The target was the DUF1904 domain-containing protein from Shewanella.

Target sequence: MPHISMRGLPQAVVAELSQTLLQSLAAICKGKAESFTLDWIPSISYRNGRIDQRFVQIELLWFPVDPDIHLKVEQTIRLAVTEAYPELTQIAVMFLSLTPSASYRGGQHV

Starting minibinder: MAERKIEVAEGLTLYVLPDGRIAVEYRPGLEVIISGEDPLDTVDFVLAFLDGNYAPPRVKELMDEARRRALRRVLRELREELRRR

This is the structural model for those sequences.
């Protein structure tokens, strides 16, 4: 199940994104929007001893997929975040690959 | 233009995409995709990401080894210069 966490965005922006973003991502992966979870993570970021709140960090706990899907997912996220949060400047989208499911253990390389 | 590939360290590669995004690969699959306001801001953010606390442990390990290797190279050259005196 894809799990998404967002840091560096106002909570209201993440709530707004939750209305349609998950459907768009599900369409890219040919899955169901209800299989996705989305969390807002409050955070204060520091760089060189100063608070630096200019960037957005999004982590997806995700099944391994080809790089073209990752690029399309990032583009979809970036465009949606930019629309809901015009102040956006810096964004990093990180894909944290899951270990294959138990069905892969039954007949797959380890 | 075509993508550009930059090997920062063994196992740590940057890909500059045609639209100015930068992908960081430390395992197969383009594991982090980074964008800033413009291409120069994107490069600055990549540096902050690689040096910062946000990088995955594997990226931090690869960066530490790369830094140590660069320092050793510089000091080896200095040692050779001083030996000639």
């Amino acid at each position: 199940m894809p799990h998404i966490s967002m840091r560096g965005l106002p909570q209201a922006v993440v709530a707004e994104l939750s209305q349609t973003l998950l459907q768009s991502l599900a369409a890219i992966c040919k899955g169901k929007a209800e299989s996705f979870t989305l969390d807002w993570i409050p955070s204060i970021s520091y760089r060189n001893g100063r608070i630096d709140q200019r960037f957005v960090q999004i982590e997806l706990l995700w099944f391994p997929v080809d790089p073209d899907i990752h690029l399309k997912v990032e583009q979809t996220i970036r465009l949606a975040v930019t629309e809901a949060y015009p102040e956006l400047t810096q964004i990093a989208v990180m894909f944290l690959s899951l270990t294959p499911s138990a069905s892969y253990r039954g007949g797959q390389h380890v | 233009m075509a993508e550009r590939k930059i090997e920062v360290a063994e196992g740590l590669t940057l890909y500059v995409l045609p639209d100015g995004r930068i992908a960081v690969e430390y395992r197969p699959g383009l594991e982090v995709i980074i964008s800033g306001e413009d291409p120069l801001d994107t490069v600055d953010f990549v540096l902050a990401f690689l040096d910062g606390n946000y990088a995955p442990p594997r990226v931090k390990e690869l960066m530490d080894e790369a830094r140590r290797r660069a320092l050793r190279r510089v000091l080896r050259e200095l040692r050779e210069e001083l030996r000639r005196r």

All structures and changes in binding described here came from computation, not experiment.

With S35D, in the binder's fourth strand, predicted binding came out far weaker than for the starting design, which remained the reference. S35 had made a hydrogen bond to target E74 and paired its backbone with that of target I91. The mutant could not be placed on the target with confidence, so its contacts were unknown. A plausible cause was repulsion, since aspartate put a negative charge where serine had faced a glutamate.

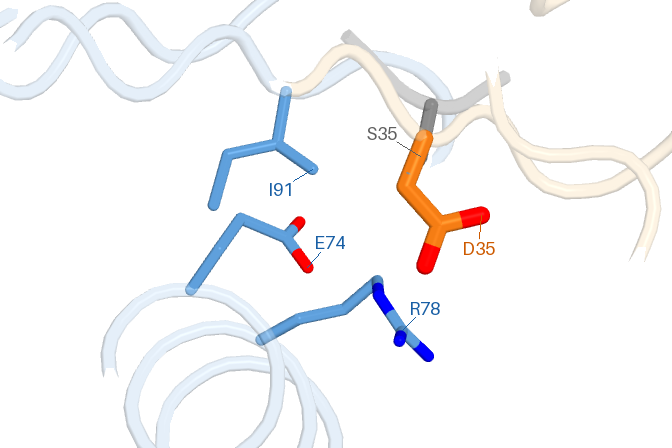
S35D laid onto the reference pose near target E74, R78 and I91, with the old side chain gray, the new one orange and target residues blue. In every panel, a dashed line is a polar contact in that particular model; the text follows the consensus of the predictions, so the two can differ.

Against the same baseline, the loop edit N53R raised predicted affinity. N53 had no consistent partner, and the arginine only grazed target Y46. More changed elsewhere: binder G29 gained a backbone hydrogen bond with target S97, and binder L30 and R58 settled against target M94 and L96, respectively. Binder E37 let go of target T89, and binder F45 of target Q90. The benefit therefore seemed indirect. This mutant became the reference.

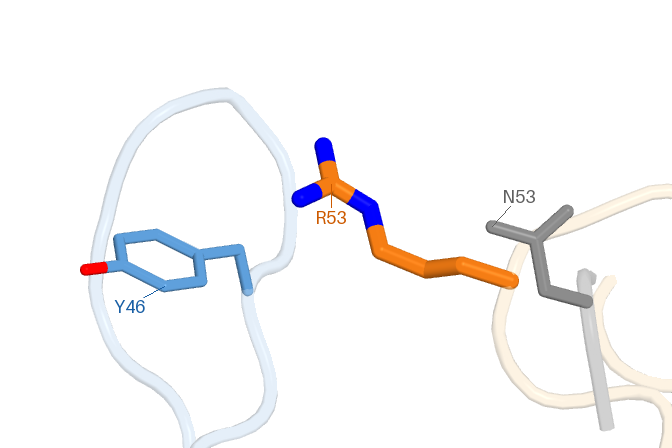
N53R shown with target Y46.

The pair E31P/A48L brought a large loss in predicted binding and was dropped. In the fourth strand, E31 had hydrogen-bonded to target H70 and paired with the backbone of target F95, while A48, in the first helix, had no lasting contact in the reference. No reliable pose emerged. Proline lacks the amide hydrogen used in strand pairing and may have disrupted it, but the two edits were not tested separately.

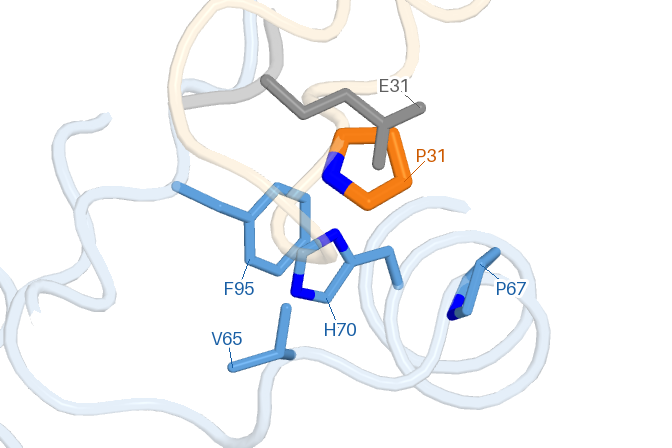
E31P overlaid on the reference pose, with target V65, P67, H70 and F95.

With I34M, also in the fourth strand, modelled binding came out stronger, and the edit was kept. Both side chains rested against target A92. Binder E37 regained target T89 and binder F45 picked up target Q90 and I91, although hydrogen bonds from binder R21 to target L71 and from binder S35 to target E74 disappeared. The longer, more flexible methionine may have let the neighboring residues fit more closely.

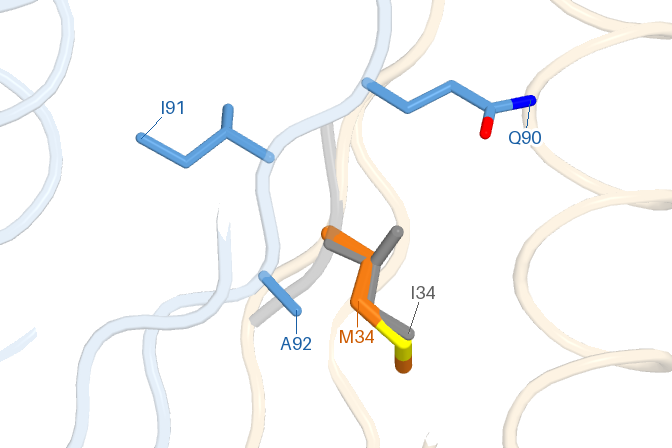
I34M beside target Q90, I91 and A92.

Relative to this new reference, E37F/R58K sharply lowered computed affinity, and neither edit was retained. Loop residue E37 had leaned on target T89, whereas phenylalanine only brushed target L88 and T89. In the second helix, R58 had formed a salt bridge with target E59 and lain against target L96. Lysine kept the charge but lost the bridge and scarcely reached L96, and binder F45 also left target I91. Either loosened site could have been responsible.

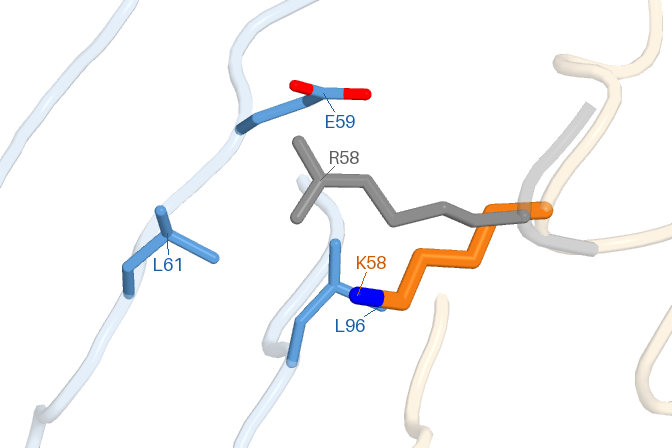
R58K with target E59, L61 and L96.

For R21M, in the third strand, the predicted consequence was a large loss of binding, so the reference stood. R21 had formed a salt bridge with E74 on the target's helix, despite lying near the positive charge of target R78. The mutant gave no trustworthy pose. Because neutral methionine cannot form that bridge, the result suggested that attraction to E74 outweighed any repulsion from R78.

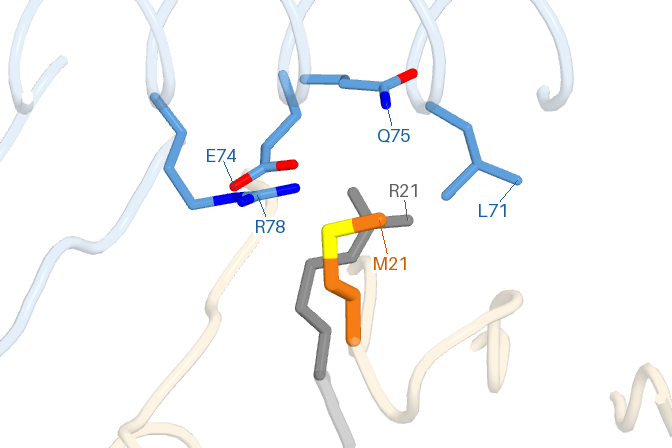
R21M superimposed on the reference pose near target L71, E74, Q75 and R78.

With L17R, in the second strand, binding was predicted to be much weaker, and leucine stayed. Both residues made only glancing contact with target L71. Elsewhere, however, binder I33 lost its packing against L71, binder E37 left target T89, and binder D41 lost its hydrogen bond to target Q90. A long, charged side chain beside a hydrophobic contact may have unsettled the wider interface.

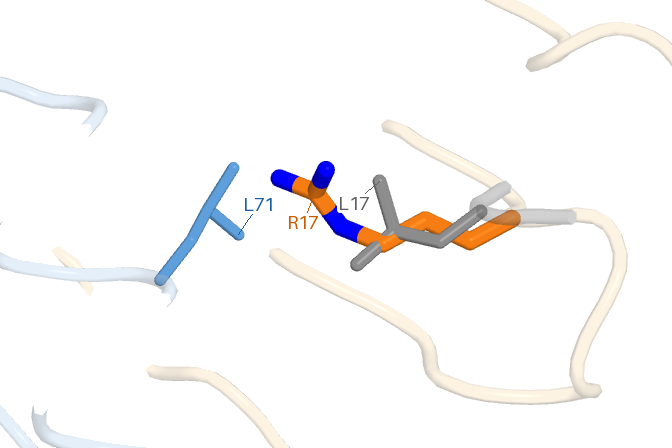
L17R next to target L71.

Compared with the reference, M34F raised predicted affinity and was carried forward. Phenylalanine sat against target A92, as methionine and isoleucine had at this strand position, and no other contact changed, so the contacts alone did not explain the gain. Alanine's small side chain leaves room above it, which an aromatic ring might have filled more completely.

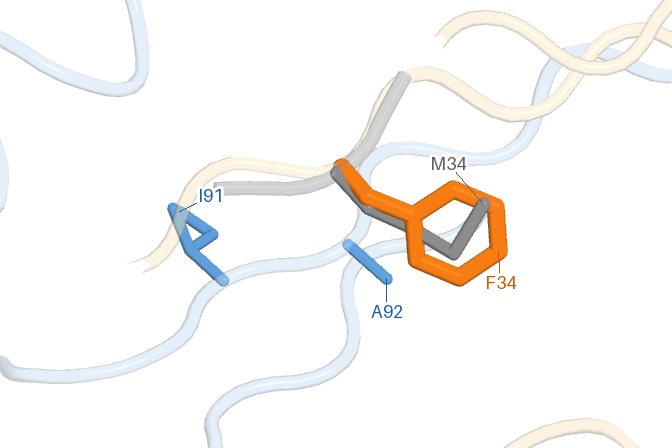
M34F alongside target I91 and A92.

F49M, in the first helix, led to a large loss in modelled binding and was set aside. The ring had rested on target A92, while methionine found no stable partner. In the same helix, D41 lost its hydrogen bond to target Q90 and F45 lost contact with target I91, although binder R21 regained its bond to the backbone of target L71. The rigid ring probably helped seat this helix on the target's sheet.

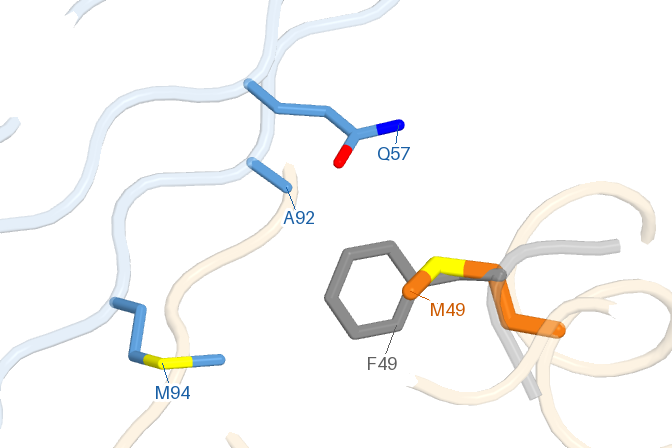
F49M with target Q57, A92 and M94.

With E31S, predicted binding came out about equal to that of the reference, which was left unchanged. Serine gave up the hydrogen bond to target H70 but preserved the backbone pairing with target F95 and also packed against that residue. The salt bridge from binder R58 to target E59 vanished too. Together with the earlier proline mutant, this suggested that the backbone at position 31 mattered more than the glutamate side chain.

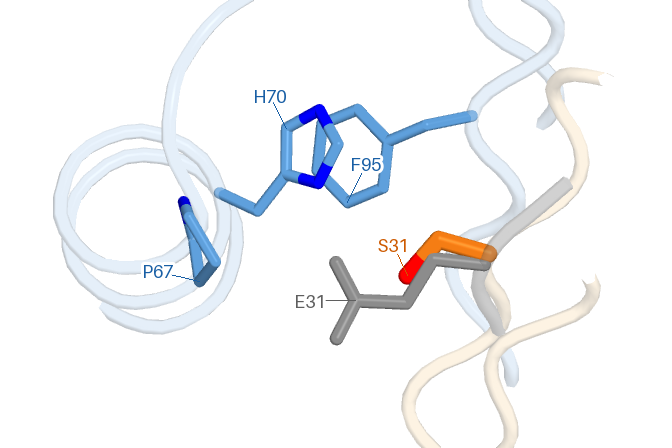
E31S near target P67, H70 and F95.

With the reference as the baseline, S35D/G36Q greatly lowered expected affinity and was discarded. The binder shifted on the target. D35 formed a salt bridge with target R78, but it pressed against the negative target E74 and lacked serine's backbone bond to target I91. In the adjoining loop, Q36 lay against target Q90, which glycine had only skimmed. Since S35D alone had also fared badly, aspartate was the likelier culprit, and its new salt bridge appeared not to compensate.

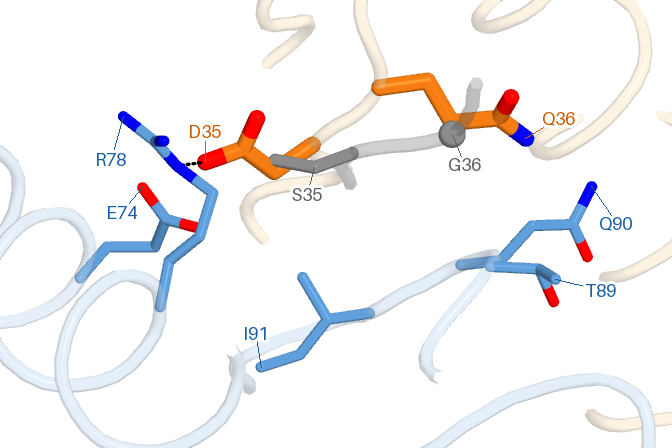
S35D/G36Q among target E74, R78, T89, Q90 and I91.

S35A made no appreciable difference to predicted binding, and serine was retained. In this reference, S35 held only its backbone hydrogen bond to target I91, and alanine did the same. The hydroxyl thus seemed dispensable here, provided that the residue stayed small and uncharged and the strands stayed paired.

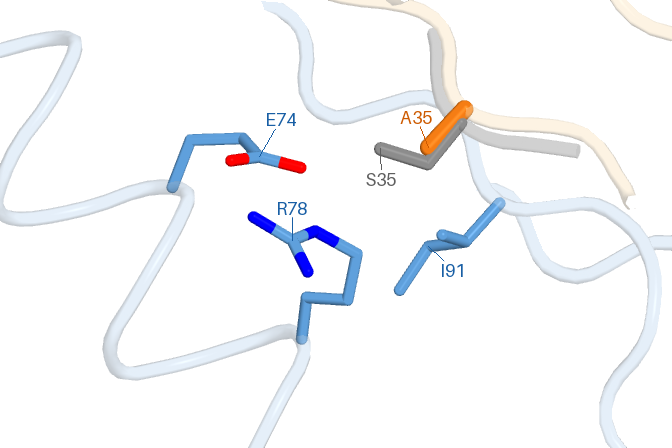
S35A with target E74, R78 and I91.

With the two loop edits E37K/P56I, computed binding came out stronger, making this mutant the reference. K37 touched target T89 more lightly than glutamate had, and I56 lay against target Q57, whereas proline had met target M94. Binder L17 now packed against target L71, binder R21 bonded to that residue's backbone, and binder Y54 gained a hydrogen bond to target Q90. These scattered gains suggested a better overall fit, for which neither edit could be credited alone.

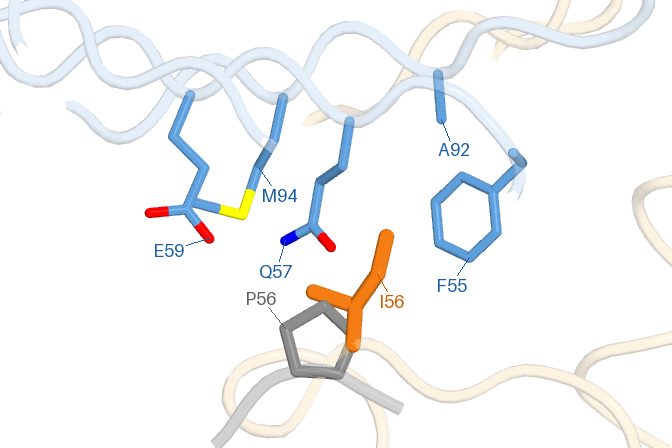
P56I with target F55, Q57, E59, A92 and M94.

Set against that reference, M1F at the binder's amino terminus lowered predicted affinity steeply and was not adopted. Methionine had no persistent contact, while phenylalanine reached target D68. However, the contacts just gained by binder L17, R21 and Y54 all disappeared. A hydrophobic ring is a poor partner for aspartate, and accommodating it may have drawn the binder away from more useful interactions.

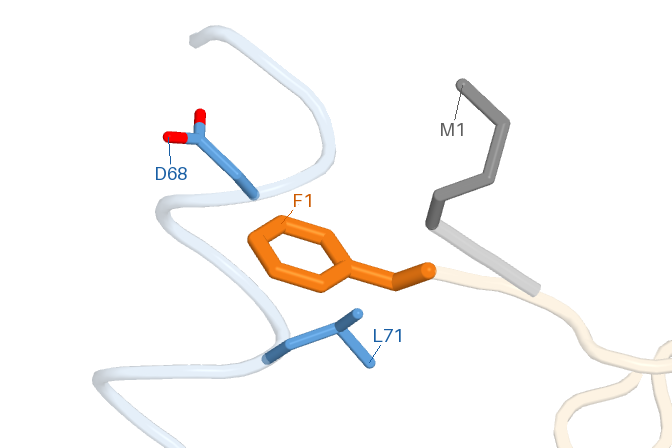
M1F near target D68 and L71.

The modelled result of S35Y was a loss of binding, so serine again stayed. In the current reference, S35 hydrogen-bonded to target E74 and R78. Tyrosine kept the backbone pairing with target I91 but traded those bonds for packing against target R78 and I91, and binder Y54 lost its bond to target Q90. As alanine had been tolerated earlier, bulk seemed a likelier problem than the loss of serine's hydroxyl alone.

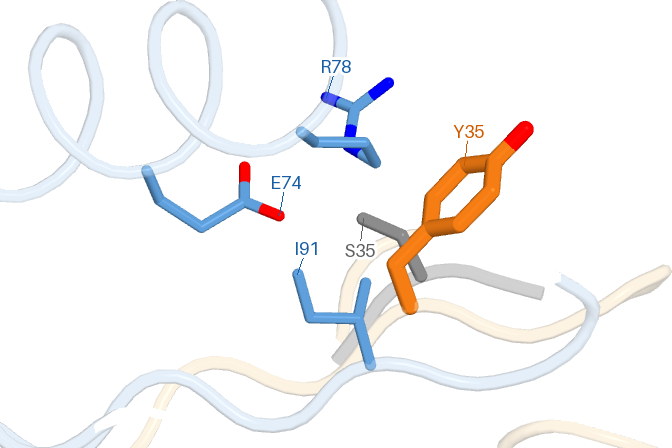
S35Y beside target E74, R78 and I91.

With D41Y/Y54M, predicted binding came out far weaker, and the pair was rejected. In the first helix, Y41 replaced aspartate's hydrogen bond to target Q90 with one to target T89 and lay against both residues. In the loop, M54 still met target F55 but lacked tyrosine's bond to Q90. Binder L17, I56 and R58 also lost packing against target L71, Q57 and M94, respectively. Removing both bonds to Q90 may have been costly, though the effects of the two edits could not be separated.

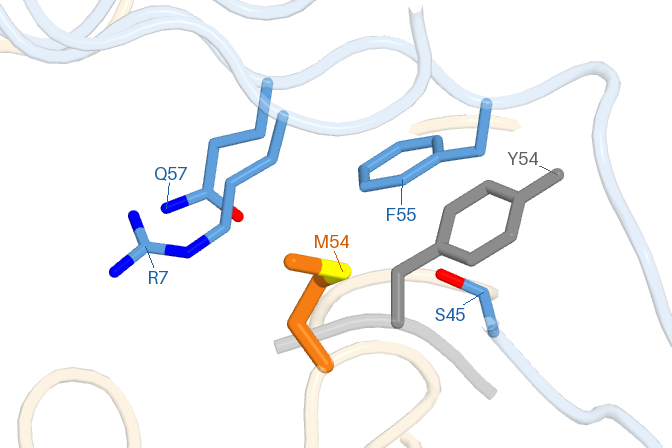
Y54M, with the earlier binder laid onto the mutant's pose, near target R7, S45, F55 and Q57.

The best design overall was therefore the reference established by E37K/P56I. It carried I34F/E37K/N53R/P56I relative to the start, had a confidently modelled interface, and was predicted to bind far more strongly than the starting design.

Final minibinder: MAERKIEVAEGLTLYVLPDGRIAVEYRPGLEVIFSGKDPLDTVDFVLAFLDGRYAIPRVKELMDEARRRALRRVLRELREELRRR

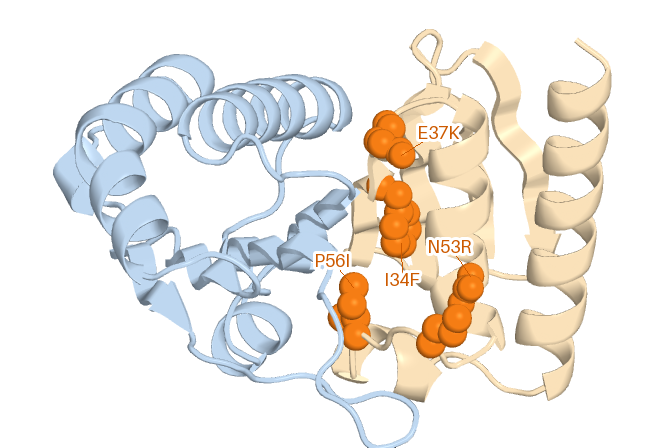
The whole final complex, with the target pale blue, the binder pale orange and side chains that differ from the start as orange spheres.

For this target, the predictions favored a binder that extended its sheet, with the backbones of binder residues 29, 31, 33 and 35 bonded to target S97, F95, V93 and I91. Hydrophobic side chains accompanied that pairing: binder L30 and V32 covered target M94, binder I33 met the target's helix, and at position 34, over target A92, phenylalanine outdid methionine, which outdid isoleucine. Position 31 accepted glutamate or serine, and position 35 did best with a small, neutral serine or alanine.

On one side of this strand, the predictions favored arginine at binder position 21 opposite target E74, and leucine at 17 beside target L71. On the other, the best design gathered the aromatic F45, F49 and Y54 around target F55 and offered target Q90 hydrogen bonds from D41 and Y54. Arginine was preferred at binder position 53, and K37 and I56 were favored as a pair.

The predictions argued against aspartate or a bulky ring at binder position 35, arginine at 17, methionine at 21 or 49, and phenylalanine at 1. Proline in the pairing strand, E37F/R58K and the loss of both hydrogen bonds to target Q90 also looked best avoided, though that evidence came only from double mutants. Several disfavored mutants made new contacts, so an added contact was no sign of better predicted binding when it came at the expense of the strand pairing or the interactions around it.